# An antibody Fv against an Actinomycetaceae S4 domain

The RNA-binding S4 domain-containing protein from Actinomycetaceae posed a problem of charge and shape. Lysines and arginines crowded the site, on both helices and loops. Such side chains offer charged tips for pairing and hydrocarbon stems for packing, but burying them costs hydration. All structures and binding effects described here came from computation, not measurement.

Target sequence: MDLPEIEVSLPIKLGQFVKLASLAESGAQARELIQDGCIKVNGEEETRRGYQLSAGDVVELDVPGTRLAVRVAAL

Starting Fv: VH: QVQLQESGGDLVKPGGSLRLSCAASGFDIRFQDMNWVRQAPGKGLEWLSSIEGHTGDTNYADSVKGRFTISRDNAKNSLYLQMNSLRAEDTAVYYCARDNPGSNSIFVLEYWGQGTLVTVSS VL: QSALTQPPSASGSPGQSVTISCTGTSSDIGGDNYVSWYQQHPGKAPKLMIYEVSKRPSGVPDRFSGSKSGNTASLTVSGLQAEDEADYFCSSEADNDALVFGGGTKLTVL

The predicted pose of the binder on its target:
Amino acid sequence: MDLPEIEVSLPIKLGQFVKLASLAESGAQARELIQDGCIKVNGEEETRRGYQLSAGDVVELDVPGTRLAVRVAAL
Amino acid sequence: QVQLQESGGDLVKPGGSLRLSCAASGFDIRFQDMNWVRQAPGKGLEWLSSIEGHTGDTNYADSVKGRFTISRDNAKNSLYLQMNSLRAEDTAVYYCARDNPGSNSIFVLEYWGQGTLVTVSS
Amino acid sequence: QSALTQPPSASGSPGQSVTISCTGTSSDIGGDNYVSWYQQHPGKAPKLMIYEVSKRPSGVPDRFSGSKSGNTASLTVSGLQAEDEADYFCSSEADNDALVFGGGTKLTVL
């Protein structure tokens, strides 16, 4: 599956990436989504907003009515 | 090597303003989370503010919200703290500090400057 | 006033072990939040000694160790040396996106 890629300077932490990728509208929303288990990294729930992402990681938002996925790419 | 150097600490009167600077070297400030922390004489550490590197998002402790503003100048690789409406209880050594980018956590302050003294008195 | 509670002082003799406690609440240490420890000698900036509860940065000797249980984190300094005499501060992320510090513990080496 071809996913949208978001190019970022690495390292980047999950909470920052979710905001940059527009999976959340604000830092407060990003924290809530991550802590509530609505964000997956490579298919697994990740609840730590400080989780360090790597190039190639797939970040998913999975809430009722919405599933979005993006891939982390290095600048 | 990573280095942080604060400047701009001074003696000011209550109600006054002061701008602190933190010159960073050895890394690009745009991509690192930066913090201001203060320590009143003989007292403990108090976190004041942060700016996220990638997003530019800012956060403040309740004690300074509305009075202090964190900012950065990426071209000068520098962090700033604009302090307004200063009070006697703002007297402290002010440190800038960088988060550890290799941690799976936030607020891990690995690199610190040596601090700059701000004294607020009549 | 700090959000995290530390004893104001601790002491031990050279070669012995001392444990410093740091007690918070379910909103910080008791949550899924990590704990860090900082050492500060007089007139110097704090130095990170422990992060992620129990990890040491490069250059920090393994006689410094950290742990956490419930709402309480602990720093253990074994093989006490004169240069370990300093102030020690714990810190934790709080659920309100703030960093909170303990009030500090003055460690004296007898």

Residues were numbered sequentially along each chain, without an antibody numbering scheme. Each round edited the incumbent, the best design so far, and was judged against it.

## The heavy-chain face and its flanks

Round 1 combined heavy-chain Asp57Gly with light-chain Asp97Asn. Asp57 had formed a salt bridge with target Lys19, and Asp97 with target Arg31 and Arg49. With these edits present, the predicted hold on the target loosened, and the starting design stayed. Gly57 hardly reached Lys19, while Asn97 hydrogen-bonded to Arg49. Removing acids from both flanks of a basic site probably cost attraction.

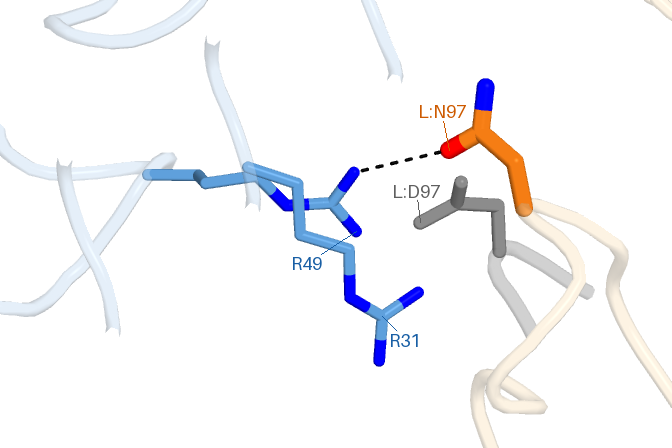
Light-chain Asp97Asn beside target Arg31 and Arg49, with the old side chain gray, the new one orange and target residues blue. These views use one predicted model apiece and draw its polar contacts as dashes; the text counts only contacts that most of the models share.

Round 2 made heavy-chain Asp57Ser/Asn104Gly and light-chain Asp97Thr, replacing the same acids and an asparagine that hydrogen-bonded to the target Gln52 backbone. Predicted affinity fell sharply. No reliable bound arrangement emerged, so the loss of polar anchors was only a plausible cause.

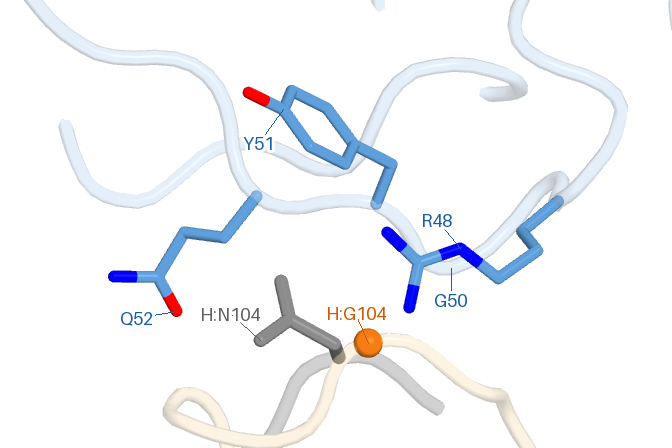
Heavy-chain Asn104Gly with target Arg48, Gly50, Tyr51 and Gln52.

Round 3 tried heavy-chain Glu52Thr/Thr55Tyr. Glu52 had paired with target Lys19, and Thr55 had rested against target Gln16 and Lys19. When these edits were introduced, the modelled complex was far weaker. The Fv could not be placed with confidence; lost charge or tyrosine's bulk against the helix might have been responsible.

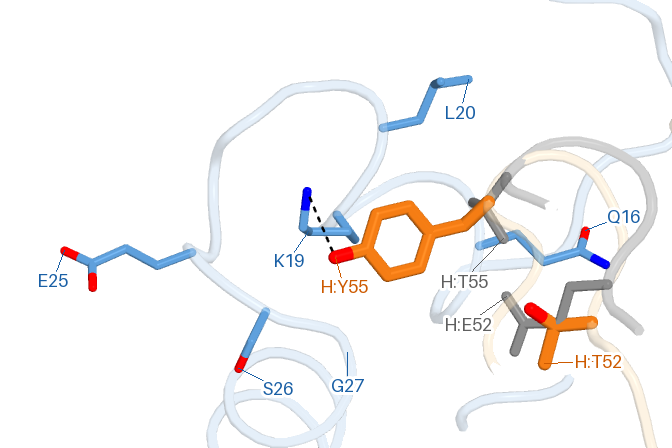
Heavy-chain Glu52Thr/Thr55Tyr near target Gln16, Lys19 and Leu20.

Round 4 made heavy-chain Asp33Gln/Pro101Phe, where Asp33 had hydrogen-bonded to target Gln16 and Pro101 had touched target Pro11. Once they were made, the computed interaction was undermined. Phe101 lay against target Pro11 and Lys13, but Gln33 found no lasting partner. Heavy-chain His54 also lost its bond to Gln16, and Glu52 its salt bridge, suggesting that the added packing could not repay a disturbed polar network.

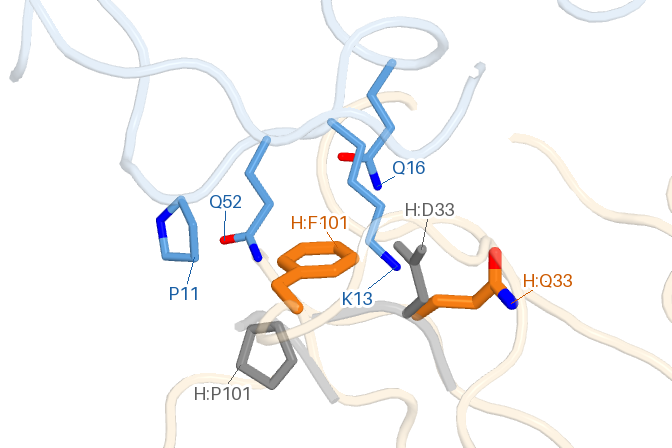
Heavy-chain Asp33Gln/Pro101Phe with target Pro11, Lys13, Gln16 and Gln52.

Round 5 introduced heavy-chain Phe31Tyr/Glu52Asp, at the ring touching target Ser9 and the acid paired with target Lys19. With this pair, the predicted hold tightened, and the variant became the incumbent. Tyr31 kept the Ser9 contact. Asp52 traded the salt bridge for packing and a hydrogen bond with target Gln16, which heavy-chain His54 now also packed against. The shorter acid may have fitted the helix better, although neither edit was tested alone.

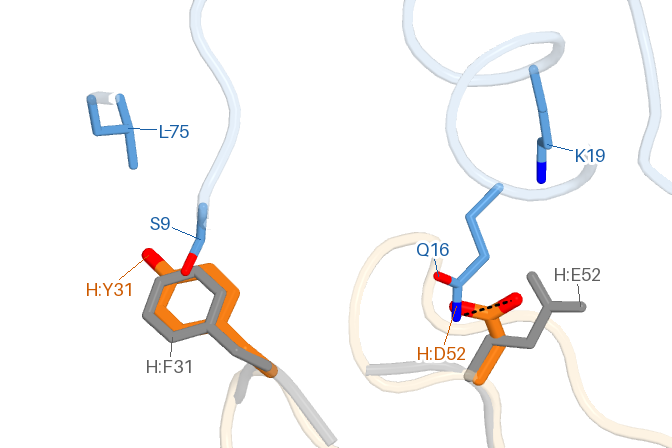
Heavy-chain Phe31Tyr/Glu52Asp with target Ser9, Gln16, Lys19 and Leu75.

## The patch around target Arg31 and Arg49

Round 6 joined heavy-chain Ile106Val to light-chain Asp97Met. Ile106 had leaned on target Lys13 and Arg49, and Asp97 had bridged both arginines. Predicted affinity rose greatly, and both edits were carried forward. Val106 retained the Arg49 contact, Met97 lay across target Gly27, Ala28 and Arg31, and light-chain Glu93 added a salt bridge to Arg31. Methionine's flexible, nonpolar chain probably suited the flat helix surface while Glu93 satisfied the charges, though valine may have contributed too.

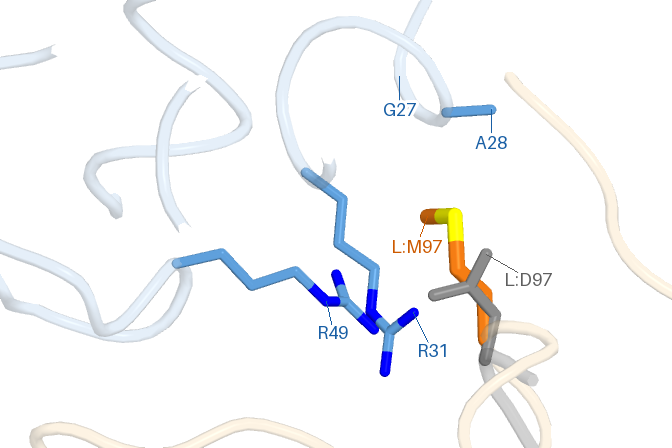
Light-chain Asp97Met with target Gly27, Ala28, Arg31 and Arg49.

Round 7 made heavy-chain Ser105Ile/Val106Ala and light-chain Glu93Lys. The Ser105 backbone had hydrogen-bonded to target Lys13 and Gly50, Val106 had touched Arg49, and Glu93 had paired with both arginines. When these edits were introduced, the modelled complex was much weaker, and the incumbent stood. No dependable binding geometry was found, but a lysine facing arginines would be expected to repel them.

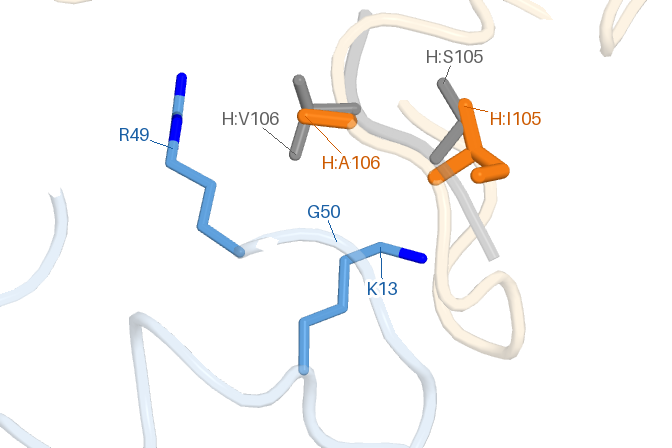
Heavy-chain Ser105Ile/Val106Ala laid onto the earlier design's pose, with target Lys13, Arg49 and Gly50.

Round 8 paired heavy-chain Val106Gln with light-chain Met97Glu, replacing the packing on target Arg49 and on Gly27, Ala28 and Arg31, respectively. Once these were made, the computed interaction was severely undermined. Gln106 shifted to target Lys13. Glu97 formed salt bridges with both arginines, but left Gly27 and Ala28, while light-chain Glu93 lost Arg31. Another acid apparently competed for the same partner at the expense of nonpolar contact.

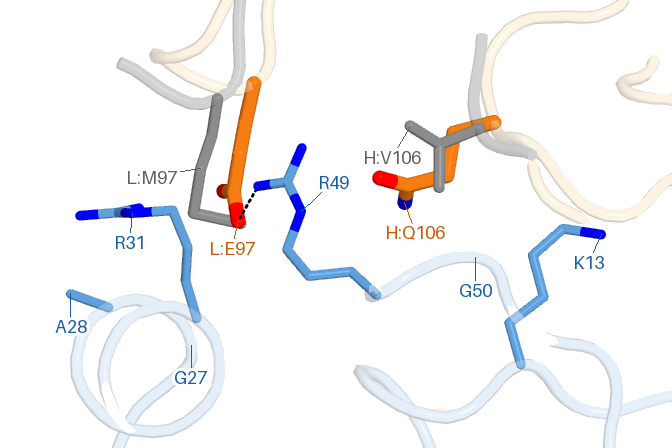
Heavy-chain Val106Gln and light-chain Met97Glu with target Lys13, Gly27, Ala28, Arg31 and Arg49.

Round 9 combined heavy-chain Tyr31Phe with light-chain Glu93Leu/Asp95Glu. Tyr31 had touched target Ser9, Glu93 had bridged the arginines, and the Asp95 backbone had bonded to Arg31. With these edits, the predicted hold loosened greatly. Phe31 still met Ser9, but Leu93 only grazed Arg49, Glu95 had no stable partner, and light-chain Met97 slipped off target Gly27 and Ala28. Losing the charge at position 93 seemed the likeliest cause.

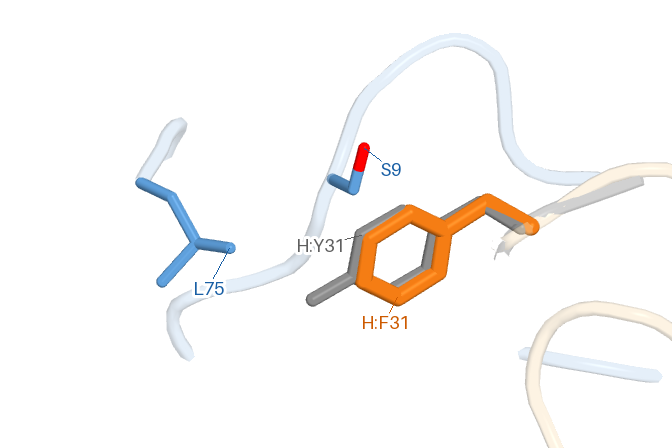
Heavy-chain Tyr31Phe with target Ser9 and Leu75.

Round 10 tried light-chain Glu93Pro/Ala94Val, changing that acid and a neighbour whose backbone hydrogen-bonded to target Arg31. Predicted affinity dropped steeply. Pro93 scarcely met target Arg49, and the Val94 backbone bonded to Arg49 instead of Arg31. Heavy-chain His54 and Thr55 lost contacts with target Gln16, hinting that this loop helped seat the whole Fv.

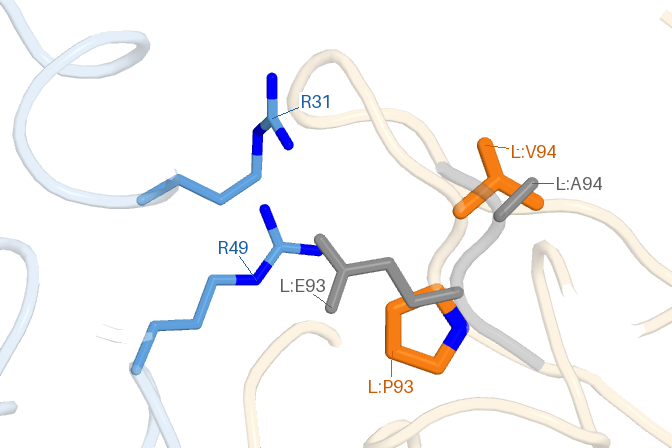
Light-chain Glu93Pro/Ala94Val with target Arg31 and Arg49.

## CDR-H3 and its neighbours

Round 11 made heavy-chain Asp52Asn/Val106Ala and light-chain Ala94Val, at residues that had engaged target Gln16, Arg49 and Arg31, respectively. When they were introduced, the modelled complex was far weaker. With no trustworthy placement of the Fv, contacts could not explain the result.

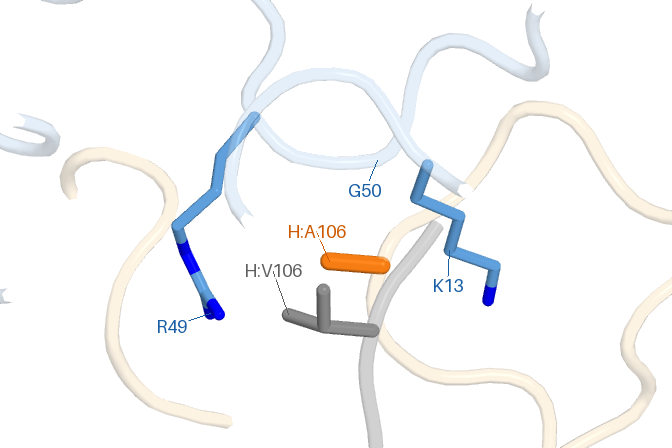
Heavy-chain Val106Ala with target Lys13, Arg49 and Gly50.

Round 12 installed heavy-chain Ser105Trp/Val106Tyr and light-chain Met97Trp. Ser105 had bonded through its backbone to target Lys13 and Gly50, Val106 had rested on Arg49, and Met97 had covered the helix around Ala28. Once these edits were made, the computed interaction was badly undermined. All the rings found target surface, with Tyr106 spanning Lys13, Gln16, Arg49 and Gly50. However, position 105 lost its backbone bonds and Trp97 missed Ala28, so bulk probably displaced a closer fit.

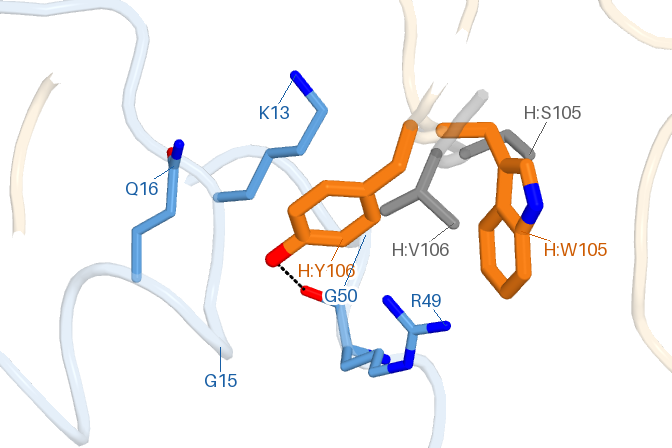
Heavy-chain Ser105Trp/Val106Tyr with target Lys13, Gly15, Gln16, Arg49 and Gly50.

Round 13 combined heavy-chain Gly102Pro with light-chain Ala94Ser/Asp95Phe. Gly102 had only brushed target Gln52, while both light-chain backbones had bonded to target Arg31. With these edits, the predicted hold loosened. Pro102 remained peripheral and Ser94 kept its bond, but Phe95 hardly touched Arg31. Losing that bond and a nearby negative charge may have accounted for the decline.

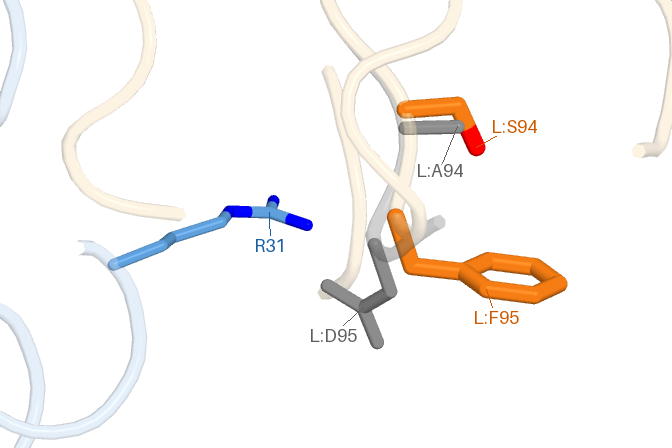
Light-chain Ala94Ser/Asp95Phe with target Arg31.

## CDR-L1 and the heavy-chain loops

Round 14 made heavy-chain Gly102His and light-chain Asp28Asn/Asp32Tyr. Gly102 had skimmed target Gln52, Asp32 had skimmed target Thr47, and Asp28 had no regular contact. Predicted affinity rose, giving a new incumbent. His102 packed against target Pro11, and Tyr32 against target Arg31 and Gln35, with a hydrogen bond to Arg31. Asn28 stayed unengaged. The rings plausibly made use of idle edge positions, even though light-chain Lys55 now sat near the like charge of target Arg48.

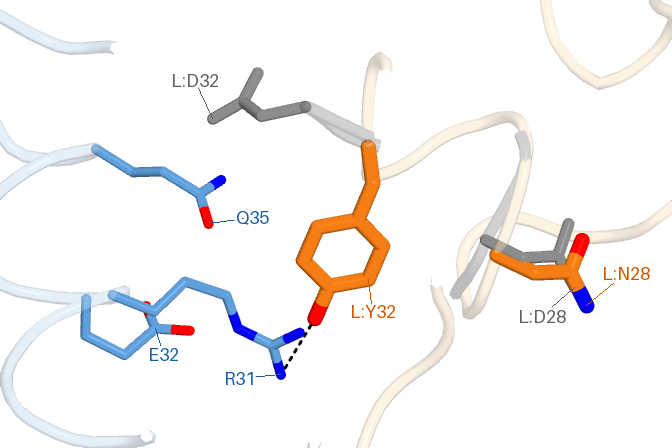
Light-chain Asp28Asn/Asp32Tyr with target Arg31, Glu32 and Gln35, the old binder laid onto the new pose.

Round 15 paired heavy-chain Asp33Thr with light-chain Tyr32Glu, removing a hydrogen-bond partner of target Gln16 and the ring against target Arg31 and Gln35. When these were introduced, the modelled complex was much weaker. Thr33 barely reached Gln16, and Glu32 bonded to target Thr47 instead. Both helices lost a partner, which that new bond apparently could not offset.

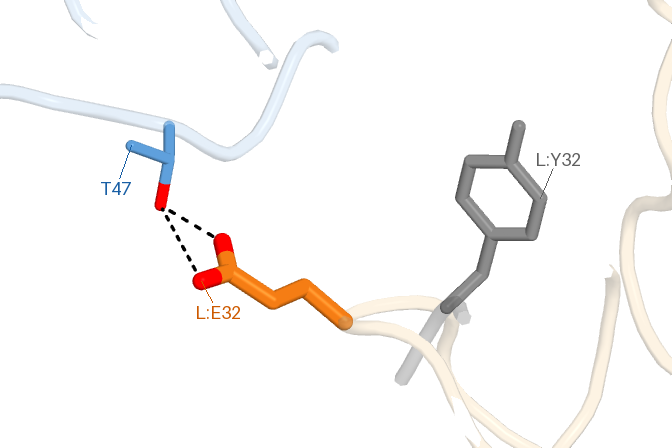
Light-chain Tyr32Glu with target Thr47, the old binder laid onto the new pose.

Round 16 made the heavy-chain reversions Asp52Glu/His102Gly/Val106Ile, at residues touching target Gln16, Pro11 and Arg49, respectively. Once they were made, the computed interaction was greatly undermined. Glu52 touched Gln16 without hydrogen-bonding, Gly102 left Pro11, and Ile106 met target Arg49 and Gly50. Heavy-chain His54 lost its bonds to target Ser9 and Gln16. This supported the replaced residues as a group without separating their contributions.

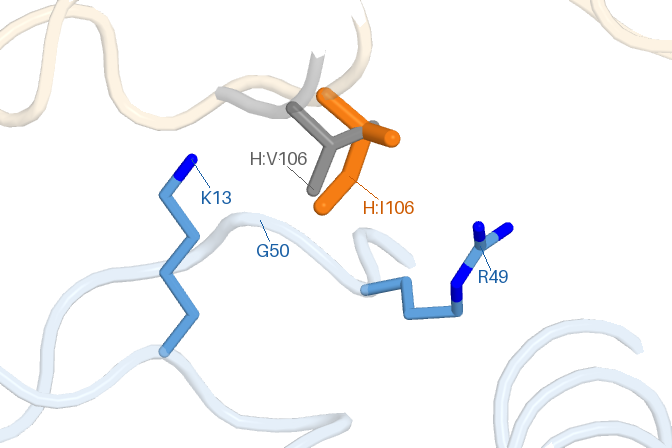
Heavy-chain Val106Ile with target Lys13, Arg49 and Gly50.

## What the predictions favored

The best design came from round 14. It carried heavy-chain Phe31Tyr/Glu52Asp/Gly102His/Ile106Val and light-chain Asp28Asn/Asp32Tyr/Asp97Met, and was predicted to bind far better than the start, with a confidently modelled interface.

Final Fv: VH: QVQLQESGGDLVKPGGSLRLSCAASGFDIRYQDMNWVRQAPGKGLEWLSSIDGHTGDTNYADSVKGRFTISRDNAKNSLYLQMNSLRAEDTAVYYCARDNPHSNSVFVLEYWGQGTLVTVSS VL: QSALTQPPSASGSPGQSVTISCTGTSSNIGGYNYVSWYQQHPGKAPKLMIYEVSKRPSGVPDRFSGSKSGNTASLTVSGLQAEDEADYFCSSEADNMALVFGGGTKLTVL

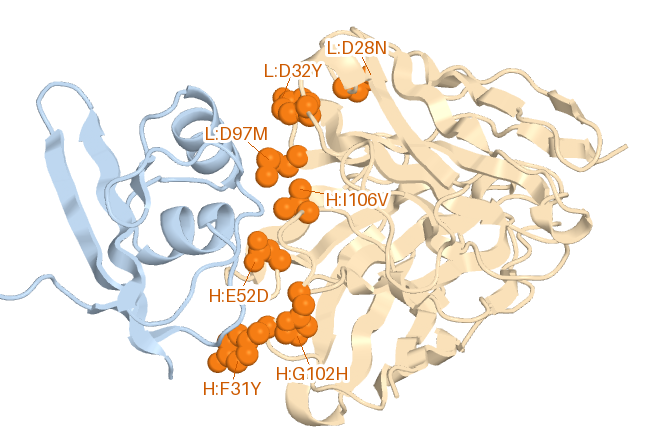
The whole final complex, with the target pale blue, the binder pale orange and side chains differing from the start as orange spheres.

Because edits always came in groups, preferences at single positions remained inferences. Around target Gln16, the predictions favored short acids at heavy-chain 33 and 52 alongside His54, with heavy-chain Asp57 pairing with target Lys19. Along the target loops, they favored heavy-chain Tyr31 on Ser9, His102 on Pro11, Asn104 at Gln52, a small Ser105 bonding through its backbone to Lys13 and Gly50, and a compact Val106 on Arg49.

At target Arg31 and Arg49, they favored one well-placed acid, light-chain Glu93, surrounded by packing: light-chain Met97 over target Gly27 and Ala28, and Tyr32 against target Arg31 and Gln35. They argued against removing Glu93, exchanging Met97 for another acid, crowding heavy-chain 105 and 106 with large rings, or disturbing the hydrogen bonds to target Gln16.